Substitutions in a nanobody against a DUF721 domain-containing protein

The target is a DUF721 domain-containing protein from Bacteria candidate phyla: MNEPVHISLILKKVMEQVEKKLVENSITEDINWEKIVGEDLAKGSKVVGKKGKKLIVKVADTCYMFELNRMKNIIIDKVNLKSKIQISDIKIIVSLEEF

The starting nanobody, numbered sequentially along its chain: EVQLVESGGGLVQAGESLRLSCAASGSISSLGSSGWYRQPPGKQREGVAAINSDGQTLYAESVKGRFAISKANAKNTVYLQMNSLRPEDTAVYYCKVYYGNRFYWGQGTQVTVSS

Predicted starting complex, target first:
Amino acid sequence: MNEPVHISLILKKVMEQVEKKLVENSITEDINWEKIVGEDLAKGSKVVGKKGKKLIVKVADTCYMFELNRMKNIIIDKVNLKSKIQISDIKIIVSLEEF
Amino acid sequence: EVQLVESGGGLVQAGESLRLSCAASGSISSLGSSGWYRQPPGKQREGVAAINSDGQTLYAESVKGRFAISKANAKNTVYLQMNSLRPEDTAVYYCKVYYGNRFYWGQGTQVTVSS
């Protein structure tokens, strides 16, 4: 067994995972994503965070990415109007694993 | 309601070509983003190619340079030209299109590439 250093690295990684999930949950609670993009687009997309004024959104595939890009300005306006969060851009990441 | 019908699948030898078609039925003024997906035997469905309403395309790395997606808006039809086919391209191929704030899926067409 690795001595104290190995255990502290594991605890640090666990704490980082917990903090990441808490930030994701807070942003998700502030943004009603389904009401912003609609039921069908929400089936393959989700807000996972915010970096500065950029909303971070994961999508299931390229078709979801294309549709969210087409609606990007509308989505920004709706988020800024209907939530406590203010954004100026959306960063879209394709990630099949999370859907 | 929109229905999608894929056609053009079949059994071919490695190195040959196939062209898949996906025709959308109904009174459709225009298609949104469209794509082709495939499910190899015993594996999860994966994206192959996509095209948006502006005609921009994206491809999976495994098919770049061999496959080409296109569409004929007047026919509400999406195509996948598959050249230089390999046994690993064997899969059920599905089309997916966006219309009326919904995604629709085709029923799938089998492509089998023998060595």

All structures and effects here are computed predictions, and none has been confirmed by experiment.

1. The starting design is the current lead. What does K96R+R102S, in CDR3, do to it?

Prediction: Predicted affinity falls sharply. In the lead, binder K96 forms a salt bridge with target D61, and binder R102 rests against target D40. The mutant cannot be placed reliably, so its contacts are unknown. Serine removes a positive charge beside an acid, while arginine keeps the charge at 96 but alters its shape and reach. Either could be responsible.

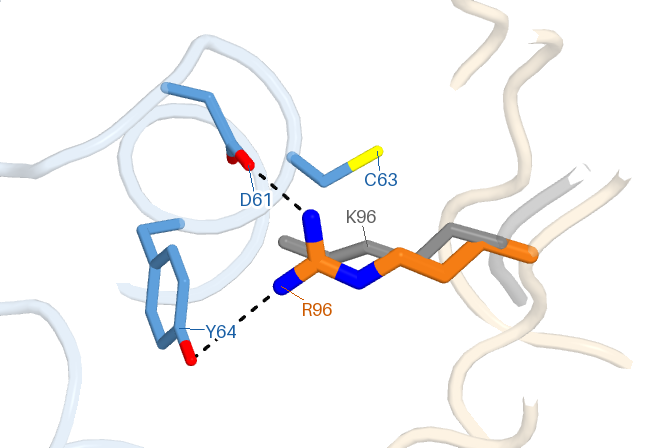
K96R near target D61, C63 and Y64, with the old side chain gray, the new one orange and target residues blue. Here and below, any dashes link polar atoms that lie close in one sampled model; the discussion ignores those that don't recur across predictions.

2. How does Q56V+L58P+Y98S+F103H, spanning CDR2 and CDR3, compare with the starting design?

Prediction: There is a large fall in predicted affinity, and no dependable complex emerges. In the lead, binder Y98 lies against target L41 and E67, and binder F103 against target L41, C63 and Y64. Smaller, more polar side chains probably cover this patch poorly. Proline may also distort the strand where binder L58 meets target T62 and F66, whereas binder Q56 has only a glancing contact to lose.

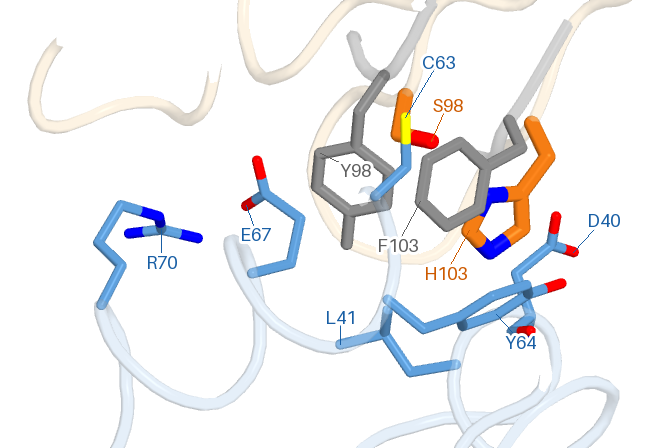
F103H and Y98S, overlaid on the lead's pose, with target D40, L41, C63, Y64 and E67.

3. What follows from N52W+S53E+Q56V+F103V?

Prediction: Predicted affinity falls steeply, leaving the binding arrangement uncertain. Binder N52 originally sits against target F66, while binder S53 and Q56 only graze target R70 and F66, respectively. Tryptophan may be too bulky at 52, and valine may be too short to replace the ring at 103, but these effects cannot be separated.

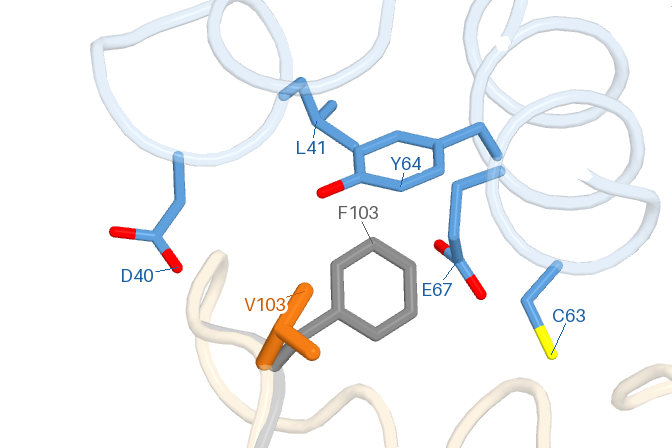
F103V, superimposed on the lead's pose, among target D40, L41, C63 and Y64.

4. What is the effect of L58I+F103Y?

Prediction: Although both substitutions are conservative, predicted affinity falls far below the lead's. No trustworthy pose is available to show why. Tyrosine adds a hydroxyl where binder F103 fits against target L41, C63 and Y64, and isoleucine moves a branch point beside target T62 and F66. One or both sites may be sensitive to shape.

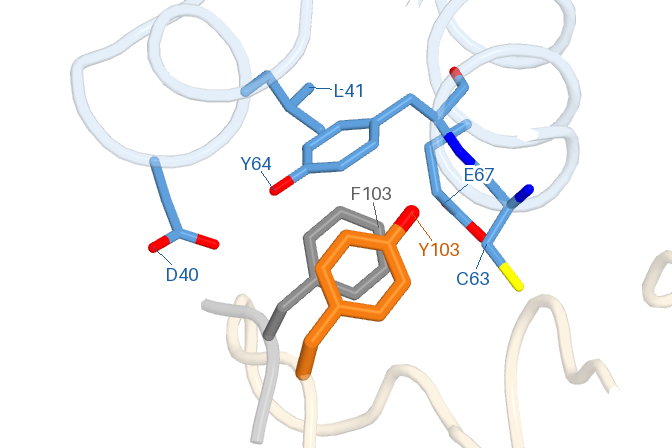
F103Y beside target D40, L41, C63 and Y64.

5. How does the starting design respond to L58G+Y98F?

Prediction: Predicted affinity rises, and this mutant becomes the current lead. Binder F98 keeps the tyrosine's contacts with target L41 and E67, suggesting that the ring suffices without its hydroxyl. Binder G58 gives up leucine's packing against target T62 and only brushes F66, while binder K96 gains contact with target C63. Less bulk may let the surfaces settle together, though neither substitution is tested alone.

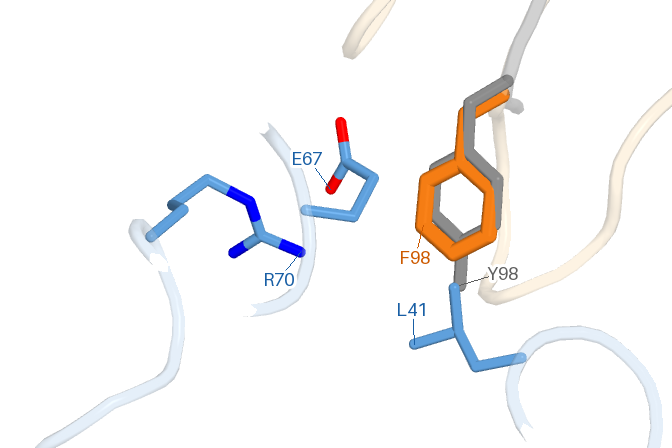
Y98F with target L41, E67 and R70.

6. What happens when the new lead receives G55D+G58L+F98Y+N101S?

Prediction: Predicted affinity falls. The restored binder L58 again meets target T62 and F66, and binder Y98 contacts the same residues as F98. Binder 55 has no lasting contact as either glycine or aspartate. Binder N101 skims target V37, G38, D40 and L41, but serine reaches only D40. Undoing the previous pair is a plausible cause, though the other substitutions may contribute.

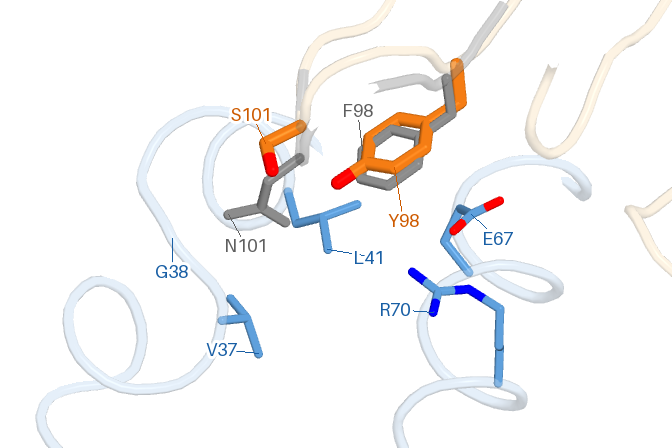
F98Y and N101S near target V37, G38, L41, E67 and R70.

7. With F98 left in place, what does G58L+N101G do?

Prediction: Here too, predicted affinity falls. Binder L58 regains target T62 and F66, and binder G101 retains just a light touch on target D40. Elsewhere, binder K96 leaves target C63, and the backbone of binder F103 loses its hydrogen bond to target D40. Leucine's extra packing may come at the expense of the CDR3 fit, although a more flexible residue at 101 could also be involved.

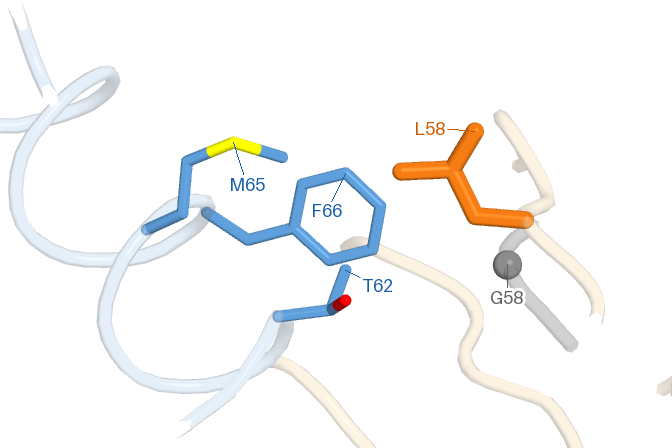
G58L alongside target T62, M65 and F66.

8. How does the CDR2 pair S53K+T57V fare?

Prediction: Predicted affinity is essentially unchanged, so the lead stays. Binder S53 only grazes target R70, and lysine makes no persistent contact. Binder 57 brushes target F66 as either threonine or valine. Both positions appear peripheral, which would explain their tolerance of these changes in charge and polarity.

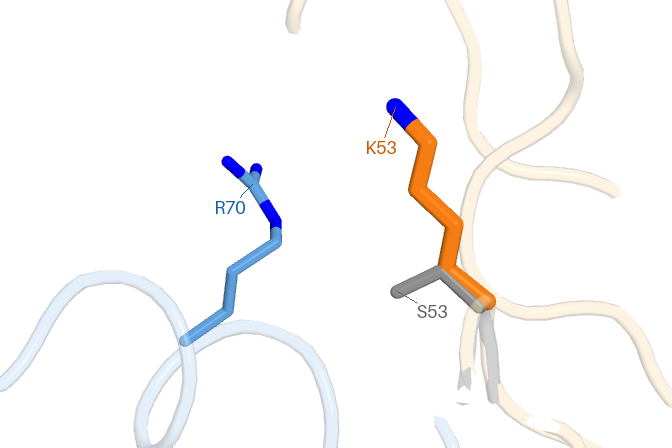
S53K and target R70.

9. What comes of G35S+F103V, in CDR1 and CDR3?

Prediction: Predicted affinity falls a long way. Binder V103 keeps the backbone hydrogen bond to target D40 and leans against that residue, but abandons target L41, C63 and Y64. Binder S35 now presses on target C63, while binder S33 loses both its packing there and its hydrogen bond to the C63 backbone. Binder F98 spreads onto target C63 and Y64, and binder R102 trades packing for a salt bridge with target D40. These gains apparently cannot offset the missing ring, crowding at 35, or both.

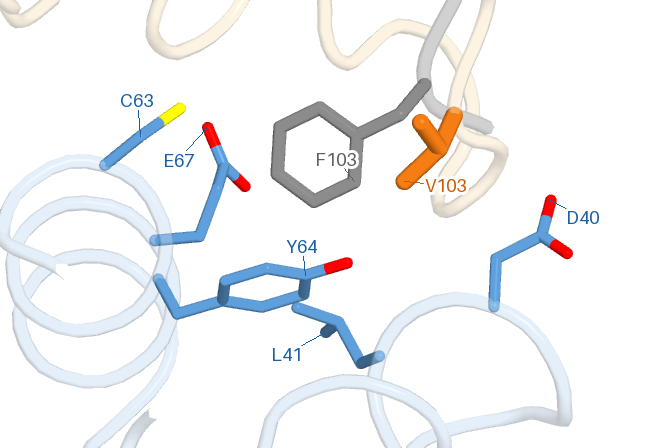
F103V with target D40, L41, C63, Y64 and E67.

10. Where does G32S+F98I stand against the current lead?

Prediction: Its predicted affinity falls heavily, and its position on the target is unresolved. Isoleucine is hydrophobic, but its branched shape may not reproduce the flat face that binder F98 offers target L41 and E67. Binder G32 lies at the fringe of target E67, where adding a side chain could also disturb CDR1.

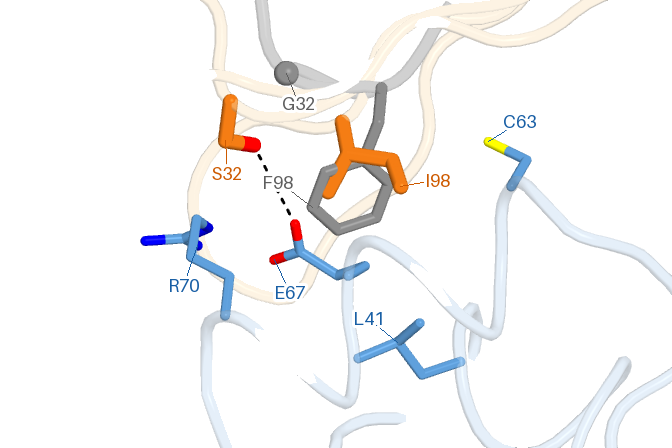
F98I and G32S near target L41, C63, E67 and R70.

11. What does T57K+F103K do to the lead?

Prediction: The result is a steep fall in predicted affinity. Binder 57 still only brushes target F66, which points toward 103. Binder K103 keeps the backbone hydrogen bond to target D40, lies against it and hydrogen-bonds to target Y64, but the ring's packing is gone. Binder S33 loses its hold on target C63, and binder R102 its packing against target D40. New contacts from binder S33, A50 and Q56 to target E67, C63 and F66, respectively, seem insufficient to compensate.

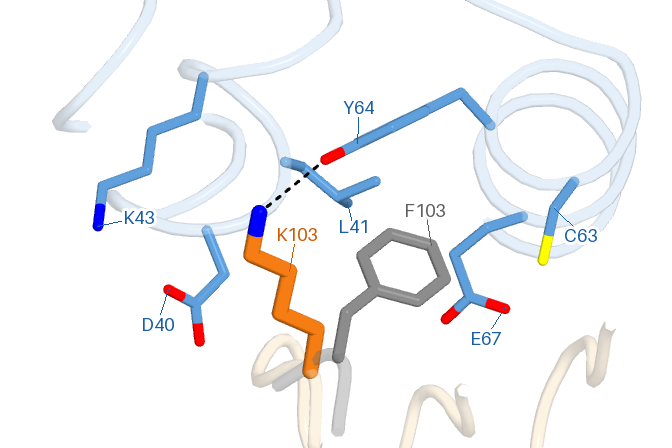
F103K among target D40, L41, K43, C63 and Y64.

12. What is expected from S33A+N52S, in CDR1 and CDR2?

Prediction: Predicted affinity rises, and both substitutions join L58G+Y98F in the current lead. Binder A33 loses serine's side-chain hydrogen bonds to target C63 and E67, yet still nestles against C63, F66 and E67 and keeps its backbone hydrogen bond to E67. Binder S52 maintains contact with target F66, and binder Q56 now packs there too. Smaller side chains may suit this helix, since a hydrogen bond does not always repay the cost of removing a polar group from water. The gain belongs to the pair.

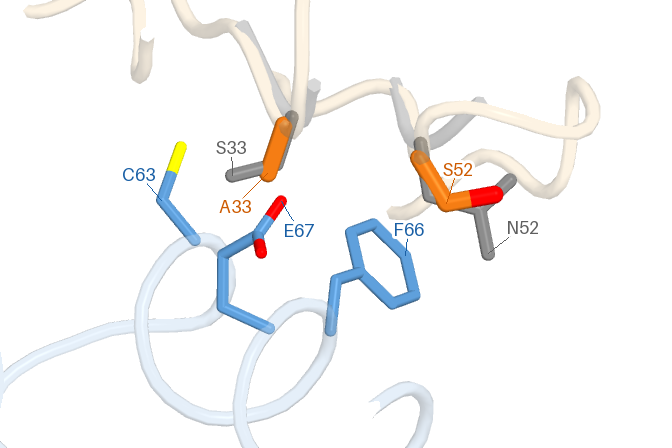
S33A and N52S beside target C63, F66 and E67.

13. How does this lead respond to S29T+Y99N+N101G+F103E?

Prediction: A rise in predicted affinity makes this mutant the current lead. Binder 29 and 99 have no stable target contact before or after, while binder G101 now skims target D40, L41, E67, R70 and M71. Binder E103 keeps the backbone hydrogen bond to target D40, lies against it despite their like charges, and hydrogen-bonds to target Y64. Binder S30 gains a hydrogen bond to target R70. Binder A50 and F98 pick up target C63 as A33 releases it, and binder K96 loses its salt bridge to target D61. Lysine made similar contacts at 103 in mutant 11, so those contacts do not explain the rise. Glutamate might better suit the nearby target K43, though no bridge is seen, or the other substitutions may reshape the loops favorably.

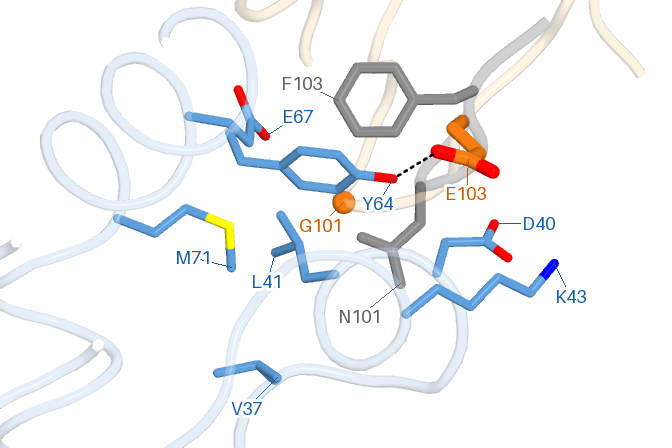
F103E and N101G with target D40, L41, K43, Y64, E67 and M71.

14. What happens with S30E+G35E, both in CDR1?

Prediction: Predicted affinity falls sharply, and the mutant has no convincing docked position. S30E replaces the hydroxyl of a binder residue that hydrogen-bonds to target R70, although glutamate could in principle pair with arginine. G35E seems the likelier problem, since it puts a long, charged side chain close to target C63, where the lead has none.

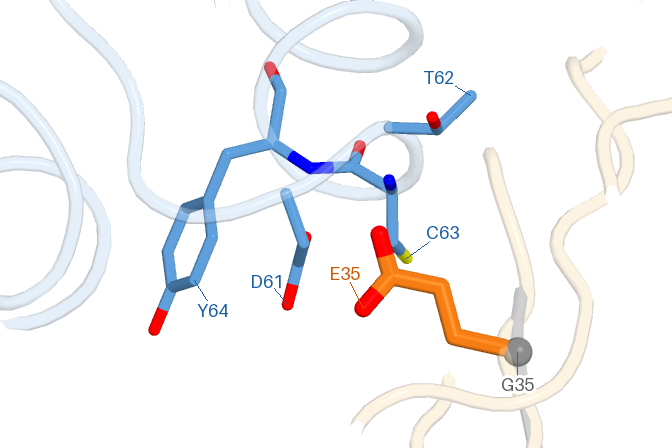
G35E, overlaid on the lead's pose, near target D61, T62, C63 and Y64.

15. How does S34Y+K96W+F98S+R102N compare with the lead?

Prediction: Predicted affinity falls by a wide margin, with no reliable complex to inspect. In the lead, binder F98 covers target L41, C63, Y64 and E67, and binder R102 forms a salt bridge with target D40. Serine cannot supply that surface, nor asparagine that charge. Large rings at binder 34 and 96, both near target C63, may add crowding.

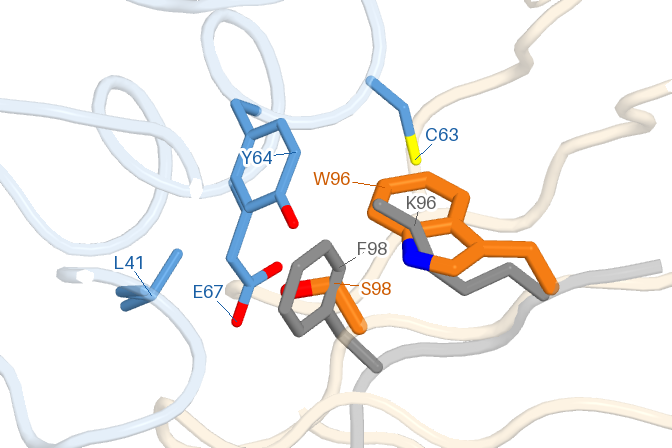
F98S and K96W, superimposed on the lead's pose, with target L41, C63, Y64 and E67.

16. What is the effect of G35R+S52F+K96W+E103Y?

Prediction: Predicted affinity falls greatly, and the binding geometry is uncertain. Every substitution adds bulk: at binder 35 and 96 beside target C63, at binder 52 against target F66, and at binder 103 beside target D40 and Y64. Overfilling the interface is a reasonable inference, though no single substitution can be blamed.

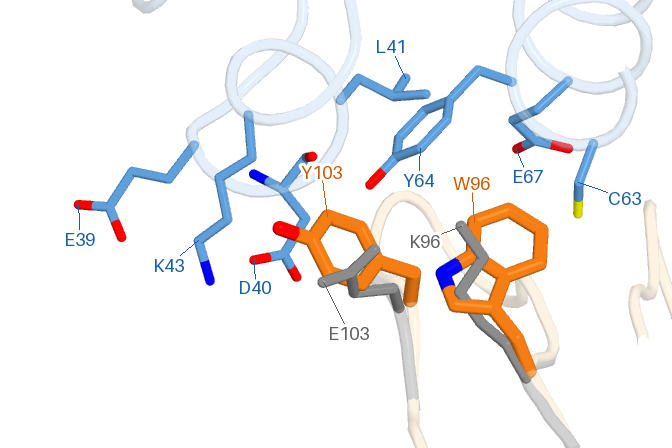
E103Y and K96W, placed on the lead's pose, among target D40, L41, K43, C63 and Y64.

The best design overall is mutant 13, whose predicted affinity is far above that of the start and whose interface is confidently modelled. It carries S29T+S33A+N52S+L58G+Y98F+Y99N+N101G+F103E.

Its sequence is: EVQLVESGGGLVQAGESLRLSCAASGSITSLGASGWYRQPPGKQREGVAAISSDGQTGYAESVKGRFAISKANAKNTVYLQMNSLRPEDTAVYYCKVFNGGREYWGQGTQVTVSS

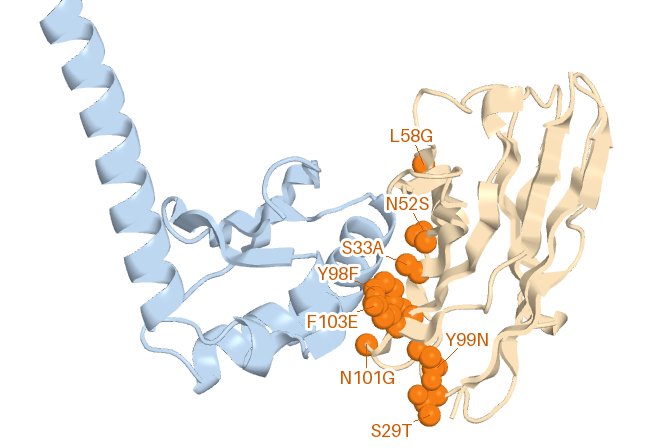
The whole final complex, with the target pale blue, the binder pale orange and side chains that differ from the start as orange spheres.

The predictions favor an aromatic ring at binder 98, best seen as phenylalanine, over target L41, C63, Y64 and E67. Along target T62, C63, F66 and E67, they favor compact binder residues: A33, A50 and S52 make contact, helped by Q56, while G35 and G58 leave room. Polar contacts surround this core, pairing binder S30 with target R70, binder framework Y37 with target D61, and binder R102 with target D40. Binder Y37 and A50 are never varied, so their importance rests on modelled contacts alone.

At binder 103, the favored designs keep a backbone hydrogen bond to target D40, with either phenylalanine for packing or, alongside the other substitutions of mutant 13, glutamate bonded to target Y64. The predictions disfavor mutants that add a side chain at binder 35, replace K96, remove the ring at 98, restore leucine at 58, or put histidine, valine, tyrosine or lysine at 103. Because every mutant combines substitutions, each of these preferences is an inference that may depend on its neighbors.